# Fitting a helical minibinder to a DNA ligase

The surface this binder covers is a patch of strands and loops on an ATP-dependent DNA ligase from Robinsoniella. It mixes nonpolar side chains with charged ones, including loop arginines that can pair with acidic partners. The binder, 88 residues long, lays its first and second helices across this patch.

Target sequence: MANEEYIVTGYIYKVRNIYSLVLGRYRNGRLLYKGHITLGVSAGVIKTLVPTGRNPFSILPKGNENAIWVAHQVCTVEYIPNTKGAMRQPVFKGMRLDVYPEEVEE

Starting binder sequence: SDEEEIEKFLEKFEELMEELEKKRSEFLKKGKFSPDELDKLFDLWEKLAEAMDDFLDAVQKNDSLEKIKKRFEEFESFAEEVIAEMSQ

Modelled complex:
Amino acid sequence: MANEEYIVTGYIYKVRNIYSLVLGRYRNGRLLYKGHITLGVSAGVIKTLVPTGRNPFSILPKGNENAIWVAHQVCTVEYIPNTKGAMRQPVFKGMRLDVYPEEVEE
Amino acid sequence: SDEEEIEKFLEKFEELMEELEKKRSEFLKKGKFSPDELDKLFDLWEKLAEAMDDFLDAVQKNDSLEKIKKRFEEFESFAEEVIAEMSQ
């Protein structure tokens, strides 16, 4: 199994107590969009996030129209490694208050 | 009522999500993965993720009960396939 850090940039309400987090990573000082994660995300985590109202991405794919942007924090995502290096089967594992967002690079 | 039926689908959805997480954890603890098993699992997981999004969108948009049920059954089918693959 593999654990990787990602920047939590926002969340999207789905239904009931189900939310997705919007993920990012830095590359040479630029914030890159890294998709969504839903599995493992709890309403309790969402309540700890601080809305900012600012979209941090210069290029934002479709599917983020209802995102609520938040002060950036770091989380751990667990995935099953593959030979292609893509993040597959990601599960949110928790917030990393000991890691600064600026430290999370591609 | 339709609202009661939709609530039942959401309860079953949450139960399947919990089982998926448990089986994934158990699978990862085995620590032995063939490339063919991983490729098959990745393909199924992508279909599961798409079916999950389709179901949640249908509920959020208040689609008909018939459509919500169809989307849930698609999600359930892929969830069961992923669980089976991780349980080998």

All structures and binding effects here are computer predictions, not measurements. Each mutant is made from, and compared with, the baseline, meaning the best design so far. Replacements are always in the binder and are carried forward only where stated.

## Along the two helices

Do Glu14Asn and Glu21Trp strengthen binding to the target? No, predicted binding gets weaker. In the baseline's first helix, Glu14 forms a salt bridge with target Arg16, while Glu21 only grazes target Gly40 and Val91. The mutant cannot be placed reliably, and either lost charge or added bulk could be responsible.

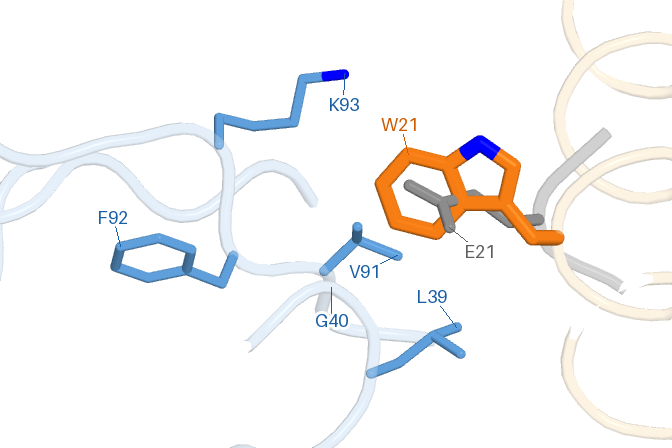
Glu21Trp near target Leu39, Gly40 and Val91, with the old side chain gray, the new one orange and target residues blue, as in every close-up. Each close-up shows one of several predicted models, with close polar atoms joined by dashes; the text counts only contacts that most of the models share.

Do Phe13Val and Leu28Val strengthen or weaken the complex? They are predicted to do neither. On the first helix, Phe13 rests against target Ile18, and Leu28 against target Met1, Glu78 and Ile80. The valines' contacts are uncertain, but the result suggests that smaller nonpolar side chains are tolerated here.

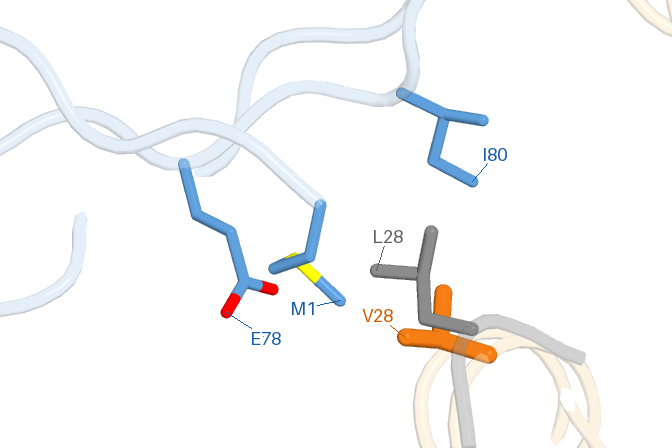
Leu28Val beside target Met1, Glu78 and Ile80.

Do Leu28Trp and Trp45His weaken or strengthen binding? They weaken it, by prediction. Trp45, on the binder's second helix, lies against target Leu39 and Gln89. Histidine offers less nonpolar surface there, while tryptophan at position 28 might crowd target Glu78 and Ile80. Without a dependable structure, both explanations remain guesses.

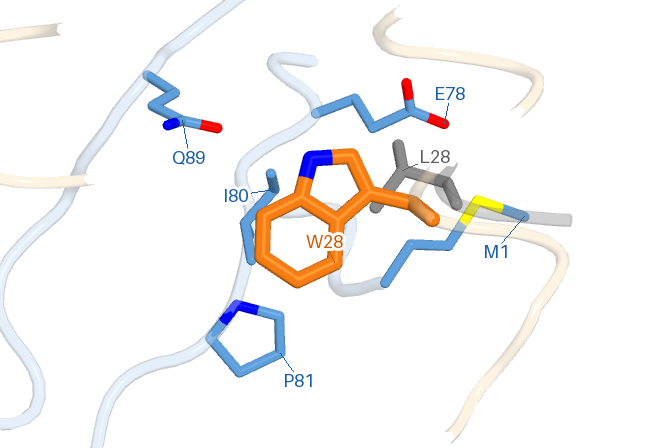
Leu28Trp, laid onto the baseline's pose, near target Met1, Glu78 and Ile80.

Gain, loss or no change from Glu46Asp? Essentially no change is predicted. Glu46, on the second helix, forms a salt bridge with target Arg88. Aspartate keeps the charge on a shorter side chain, though the model is too uncertain to show whether the bridge survives.

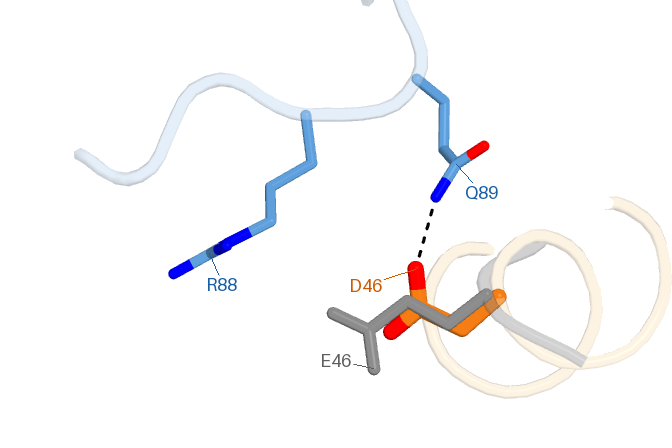
Glu46Asp beside target Arg88 and Gln89.

## Around target Arg16 and Ile80

Can Leu10Ile and Glu14Tyr be regarded as beneficial for engaging the target? No, the pair is predicted to be detrimental. Binder Leu10 and Glu14 both lean on target Arg16. Isoleucine stays nonpolar, whereas tyrosine cannot form the salt bridge. That makes lost charge a plausible cause, although the replacements are not separated and their contacts are unresolved.

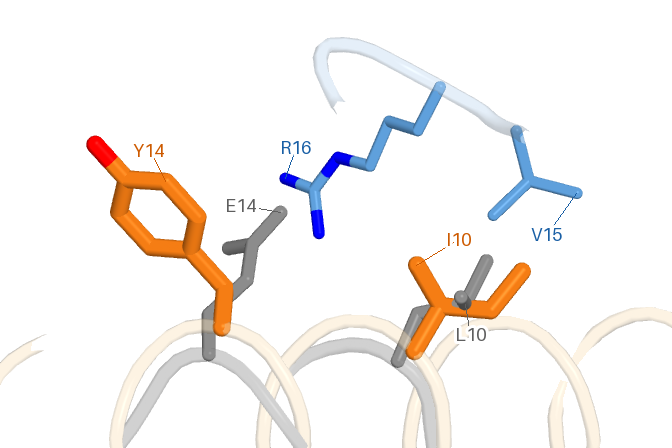
Glu14Tyr and Leu10Ile beside target Val15 and Arg16.

What consequence does Glu14Asp have for binding? Computed binding becomes weaker. This replacement stands alone and keeps the negative charge, so charge is evidently not enough. No trustworthy arrangement emerges, but glutamate's extra methylene may be needed to lie along target Arg16 and reach its charged tip.

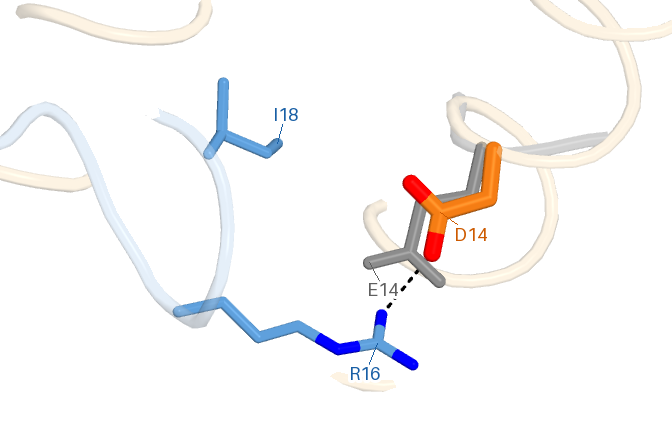
Glu14Asp near target Arg16 and Ile18.

Does Phe27Tyr strengthen binding? No, predicted binding stays about the same. The ring of Phe27, in the first helix, touches target Ile80. Tyrosine keeps the ring and adds a hydroxyl that seems to matter little, although its placement is uncertain.

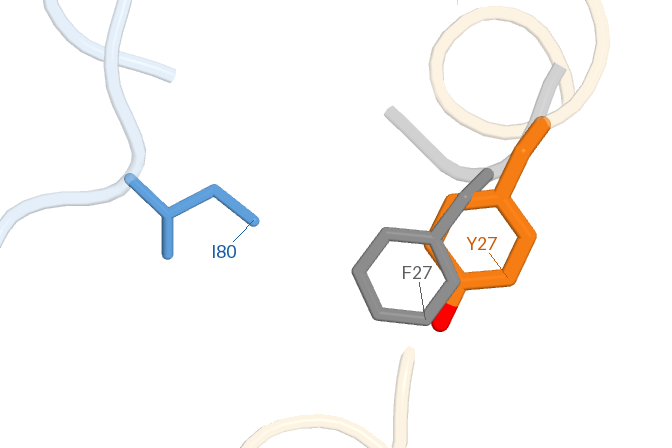
Phe27Tyr beside target Ile80.

Do Glu7Gln and Phe13Trp strengthen or weaken the complex? They weaken the modelled complex. Glu7, early in the first helix, makes a salt bridge to target Arg16 that neutral glutamine cannot reproduce. Tryptophan may also be too large for the place Phe13 occupies against target Ile18. The mutant has no reliable geometry to help decide between these ideas.

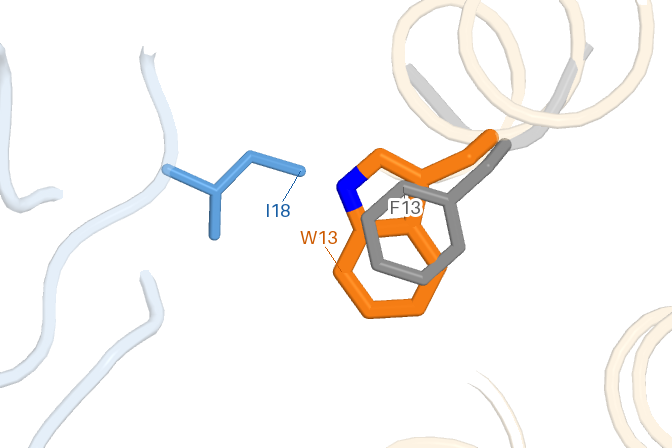
Phe13Trp beside target Ile18.

Do Glu11Ile and Val59Leu weaken or strengthen binding? Neither; predicted binding holds steady. Ile11, on the first helix, only brushes target Arg16, as the glutamate does. On the second helix, Leu59 keeps valine's contact with target Val15, and Gln60 now settles against target Lys14 without evident benefit.

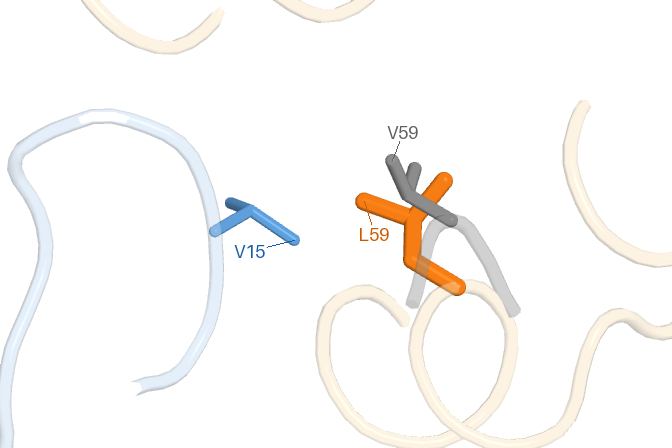
Val59Leu beside target Val15.

Gain, loss or no change from Glu11Leu with Arg24Lys? A loss is predicted. Arg24, on the first helix, hydrogen-bonds to the backbone of target Glu78 and Gln89, lies against Glu78 and Val91, and forms a salt bridge with Glu78. Lysine keeps the charge but lacks arginine's broad hydrogen-bonding group, while Leu11 removes an acid near target Arg16. The new contacts cannot be established, and neither replacement can be blamed alone.

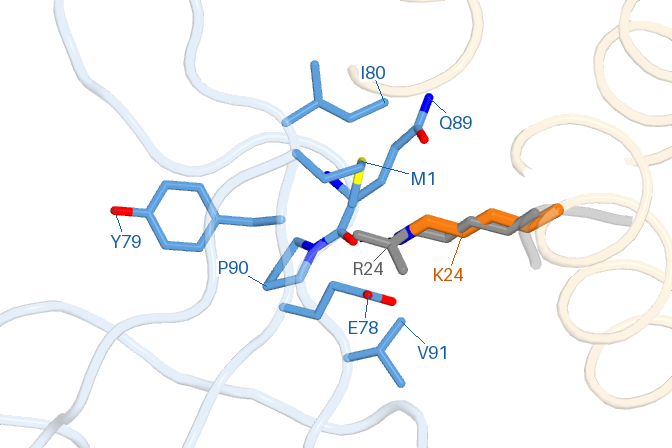
Arg24Lys among target Glu78, Ile80, Gln89 and Val91.

Can Leu41Phe and Gln60Leu be regarded as beneficial? No, they are expected to harm binding. On the second helix, Leu41 meets target Gln89, while Gln60 skims target Tyr13, Lys14 and Val15. A rigid ring might fit poorly at position 41, or the amide might be missed at 60, but the structure is too doubtful to say.

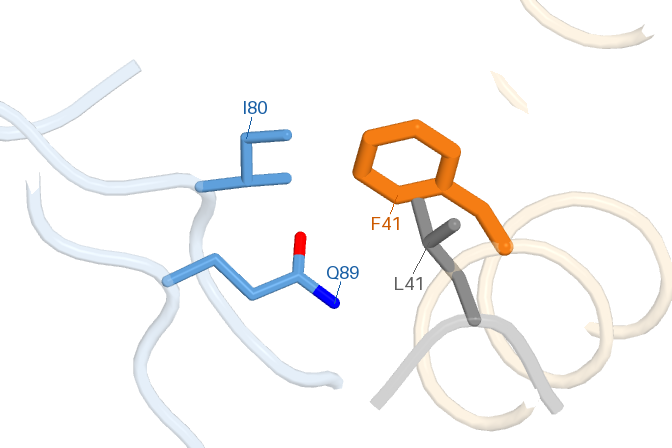
Leu41Phe near target Ile80 and Gln89.

What does Glu11Asp do to binding? Predicted binding becomes stronger. Where glutamate hardly reaches target Arg16, aspartate forms a salt bridge with it. The shorter side chain probably holds its charge in a more useful place, although the same shortening is unfavorable at binder position 14. Asp11 is carried into the new baseline.

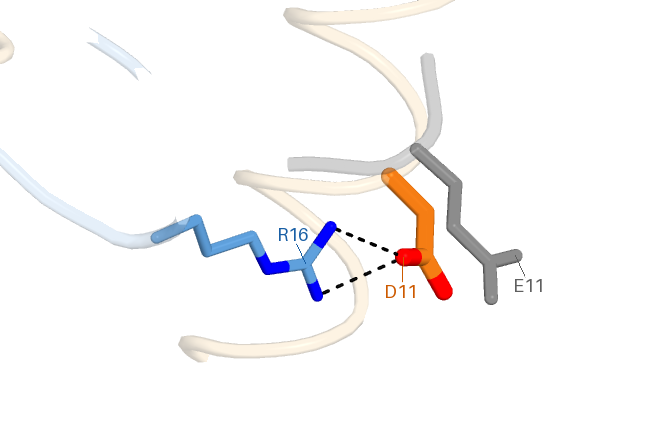
Glu11Asp beside target Arg16.

## The target segment from Glu78 to Val91

Do Leu28Ala and Phe42Gln strengthen binding? No, computed binding stays about the same. Binder Ala28 keeps leucine's contact with target Met1 but loses the one with Glu78. On the second helix, Gln42 trades phenylalanine's packing against target Arg88 and Gln89 for a hydrogen bond to the backbone of target Ala86. The gains and losses may offset each other.

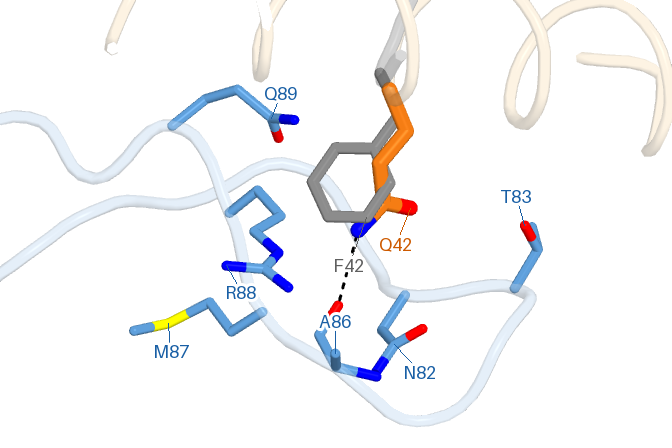
Phe42Gln near target Ala86, Arg88 and Gln89.

Do Arg24Lys and Leu28Met strengthen or weaken the complex? They do neither in the prediction. Binder Lys24 keeps the hydrogen bond to target Glu78's backbone and the contact with Val91, but loses the bond to Gln89. It gains a salt bridge with target Glu78 and packing against Tyr79 and Ile80. Binder Met28 still touches target Glu78, with Pro81 in place of Met1. Lysine is thus tolerated here, so the earlier loss may depend on the accompanying residues.

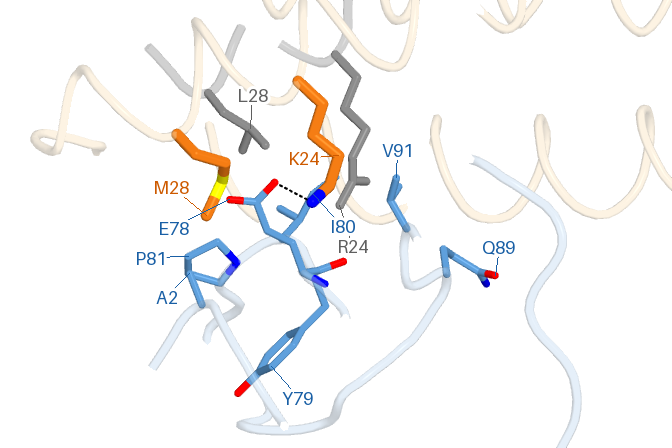
Arg24Lys and Leu28Met near target Glu78, Tyr79, Ile80, Pro81 and Val91.

Does Phe42Tyr weaken or strengthen binding? Neither; modelled binding is steady. Tyrosine leaves target Gln89, stays against Arg88 and reaches Ile80, Pro81 and Asn82. It adds backbone-mediated hydrogen bonds with target Pro81, Asn82 and Arg88, while binder Arg24 gains packing against target Glu78. These richer contacts do not explain the flat result.

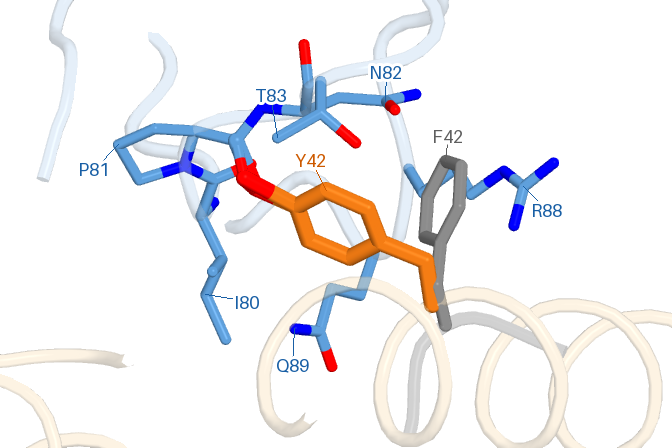
Phe42Tyr among target Ile80, Pro81, Asn82 and Arg88.

Gain, loss or no change from Arg24His with Glu46Gln? A large gain is predicted. Binder His24 gives up the hydrogen bond to target Glu78's backbone, keeps the one to Gln89, and nestles against Glu78, Tyr79 and Ile80 as well as Val91. Binder Gln46 loses the salt bridge to target Arg88 and finds no lasting partner.

Elsewhere, binder Met17 meets target Thr38, binder Leu20 meets target Leu39, and a backbone hydrogen bond with target Arg16 passes from binder Glu7 to Leu10. A compact ring may suit the partly nonpolar surface under position 24, but the credit belongs to the pair. Both replacements join the baseline.

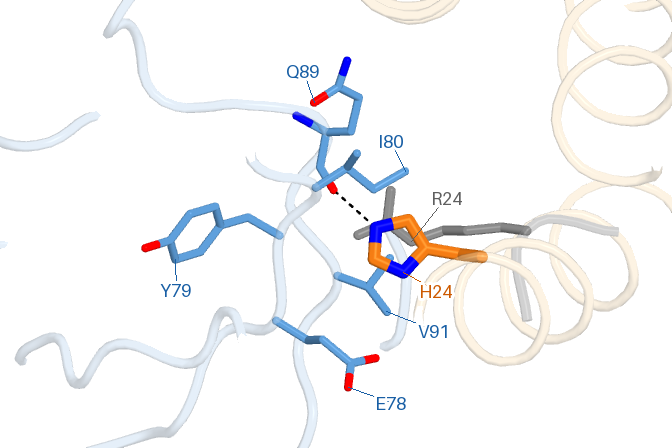
Arg24His among target Glu78, Tyr79, Ile80, Gln89 and Val91.

## The target loops at Arg16 and Leu39

Can Glu7Asp and Met52Leu be regarded as beneficial for engaging the target? Yes, they are predicted to be beneficial. Binder Asp7 keeps the salt bridge with target Arg16 and adds a backbone hydrogen bond to it, as binder Leu10 loses its own. On the second helix, Leu52 extends methionine's contact with target Thr38 to Leu39, perhaps because its branched end fits this nonpolar neighbor better.

Other contacts shift too. Binder Leu10, Phe42 and Trp45 gain target Val15, Met87 and Ile80, respectively, while the recently gained contacts of binder Met17 and Leu20 disappear. Neither replacement is tested alone, and both are carried forward.

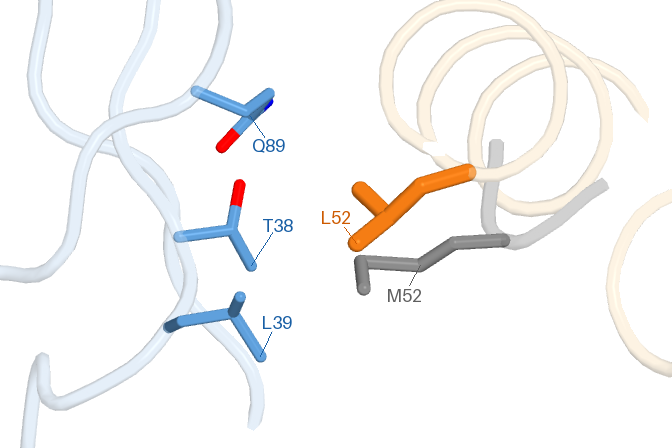
Met52Leu near target Thr38, Leu39 and Gln89.

## The whole interface

The best design overall carries Glu7Asp, Glu11Asp, Arg24His, Glu46Gln and Met52Leu. It is predicted to bind far better than the starting design, and its interface is modelled with confidence.

Final binder sequence: SDEEEIDKFLDKFEELMEELEKKHSEFLKKGKFSPDELDKLFDLWQKLAEALDDFLDAVQKNDSLEKIKKRFEEFESFAEEVIAEMSQ

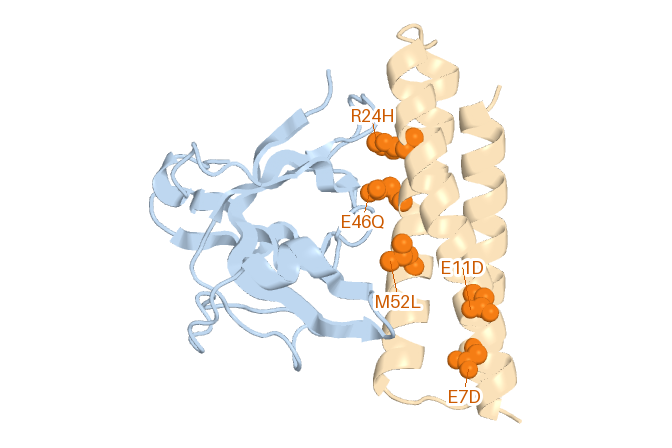
The final complex, with the target pale blue, the binder pale orange and the side chains that differ from the start as orange spheres.

Around target Arg16, the predictions favor acids of particular lengths: aspartate at binder position 11 and glutamate at 14, each supported by a single replacement, plus aspartate at 7, supported only alongside Leu52. Nearby, nonpolar binder residues Leu10, Phe13, Leu56 and Val59 cover target Val15 and Ile18.

Over target Leu39, the favored design places nonpolar Met17, Trp45 and Leu52. Against target Glu78, Tyr79, Ile80 and Val91, the predictions favor a compact histidine at binder position 24, tested together with neutral glutamine at 46. In the final model, His24 no longer shows its hydrogen bond, while Gln46 bonds to the backbone of target Ala86 and Arg88. Binder Asp53 and Asp43 supply salt bridges to target Arg88 and Lys84, respectively.

Binder positions 27, 28, 42 and 59 appear to accept moderate changes without gain. The predictions argue against shortening Glu14 or removing its charge. Less certainly, because these replacements come in pairs, they also discourage shrinking Trp45, neutralizing position 7, and putting larger aromatic side chains at binder positions 13, 21, 28 or 41.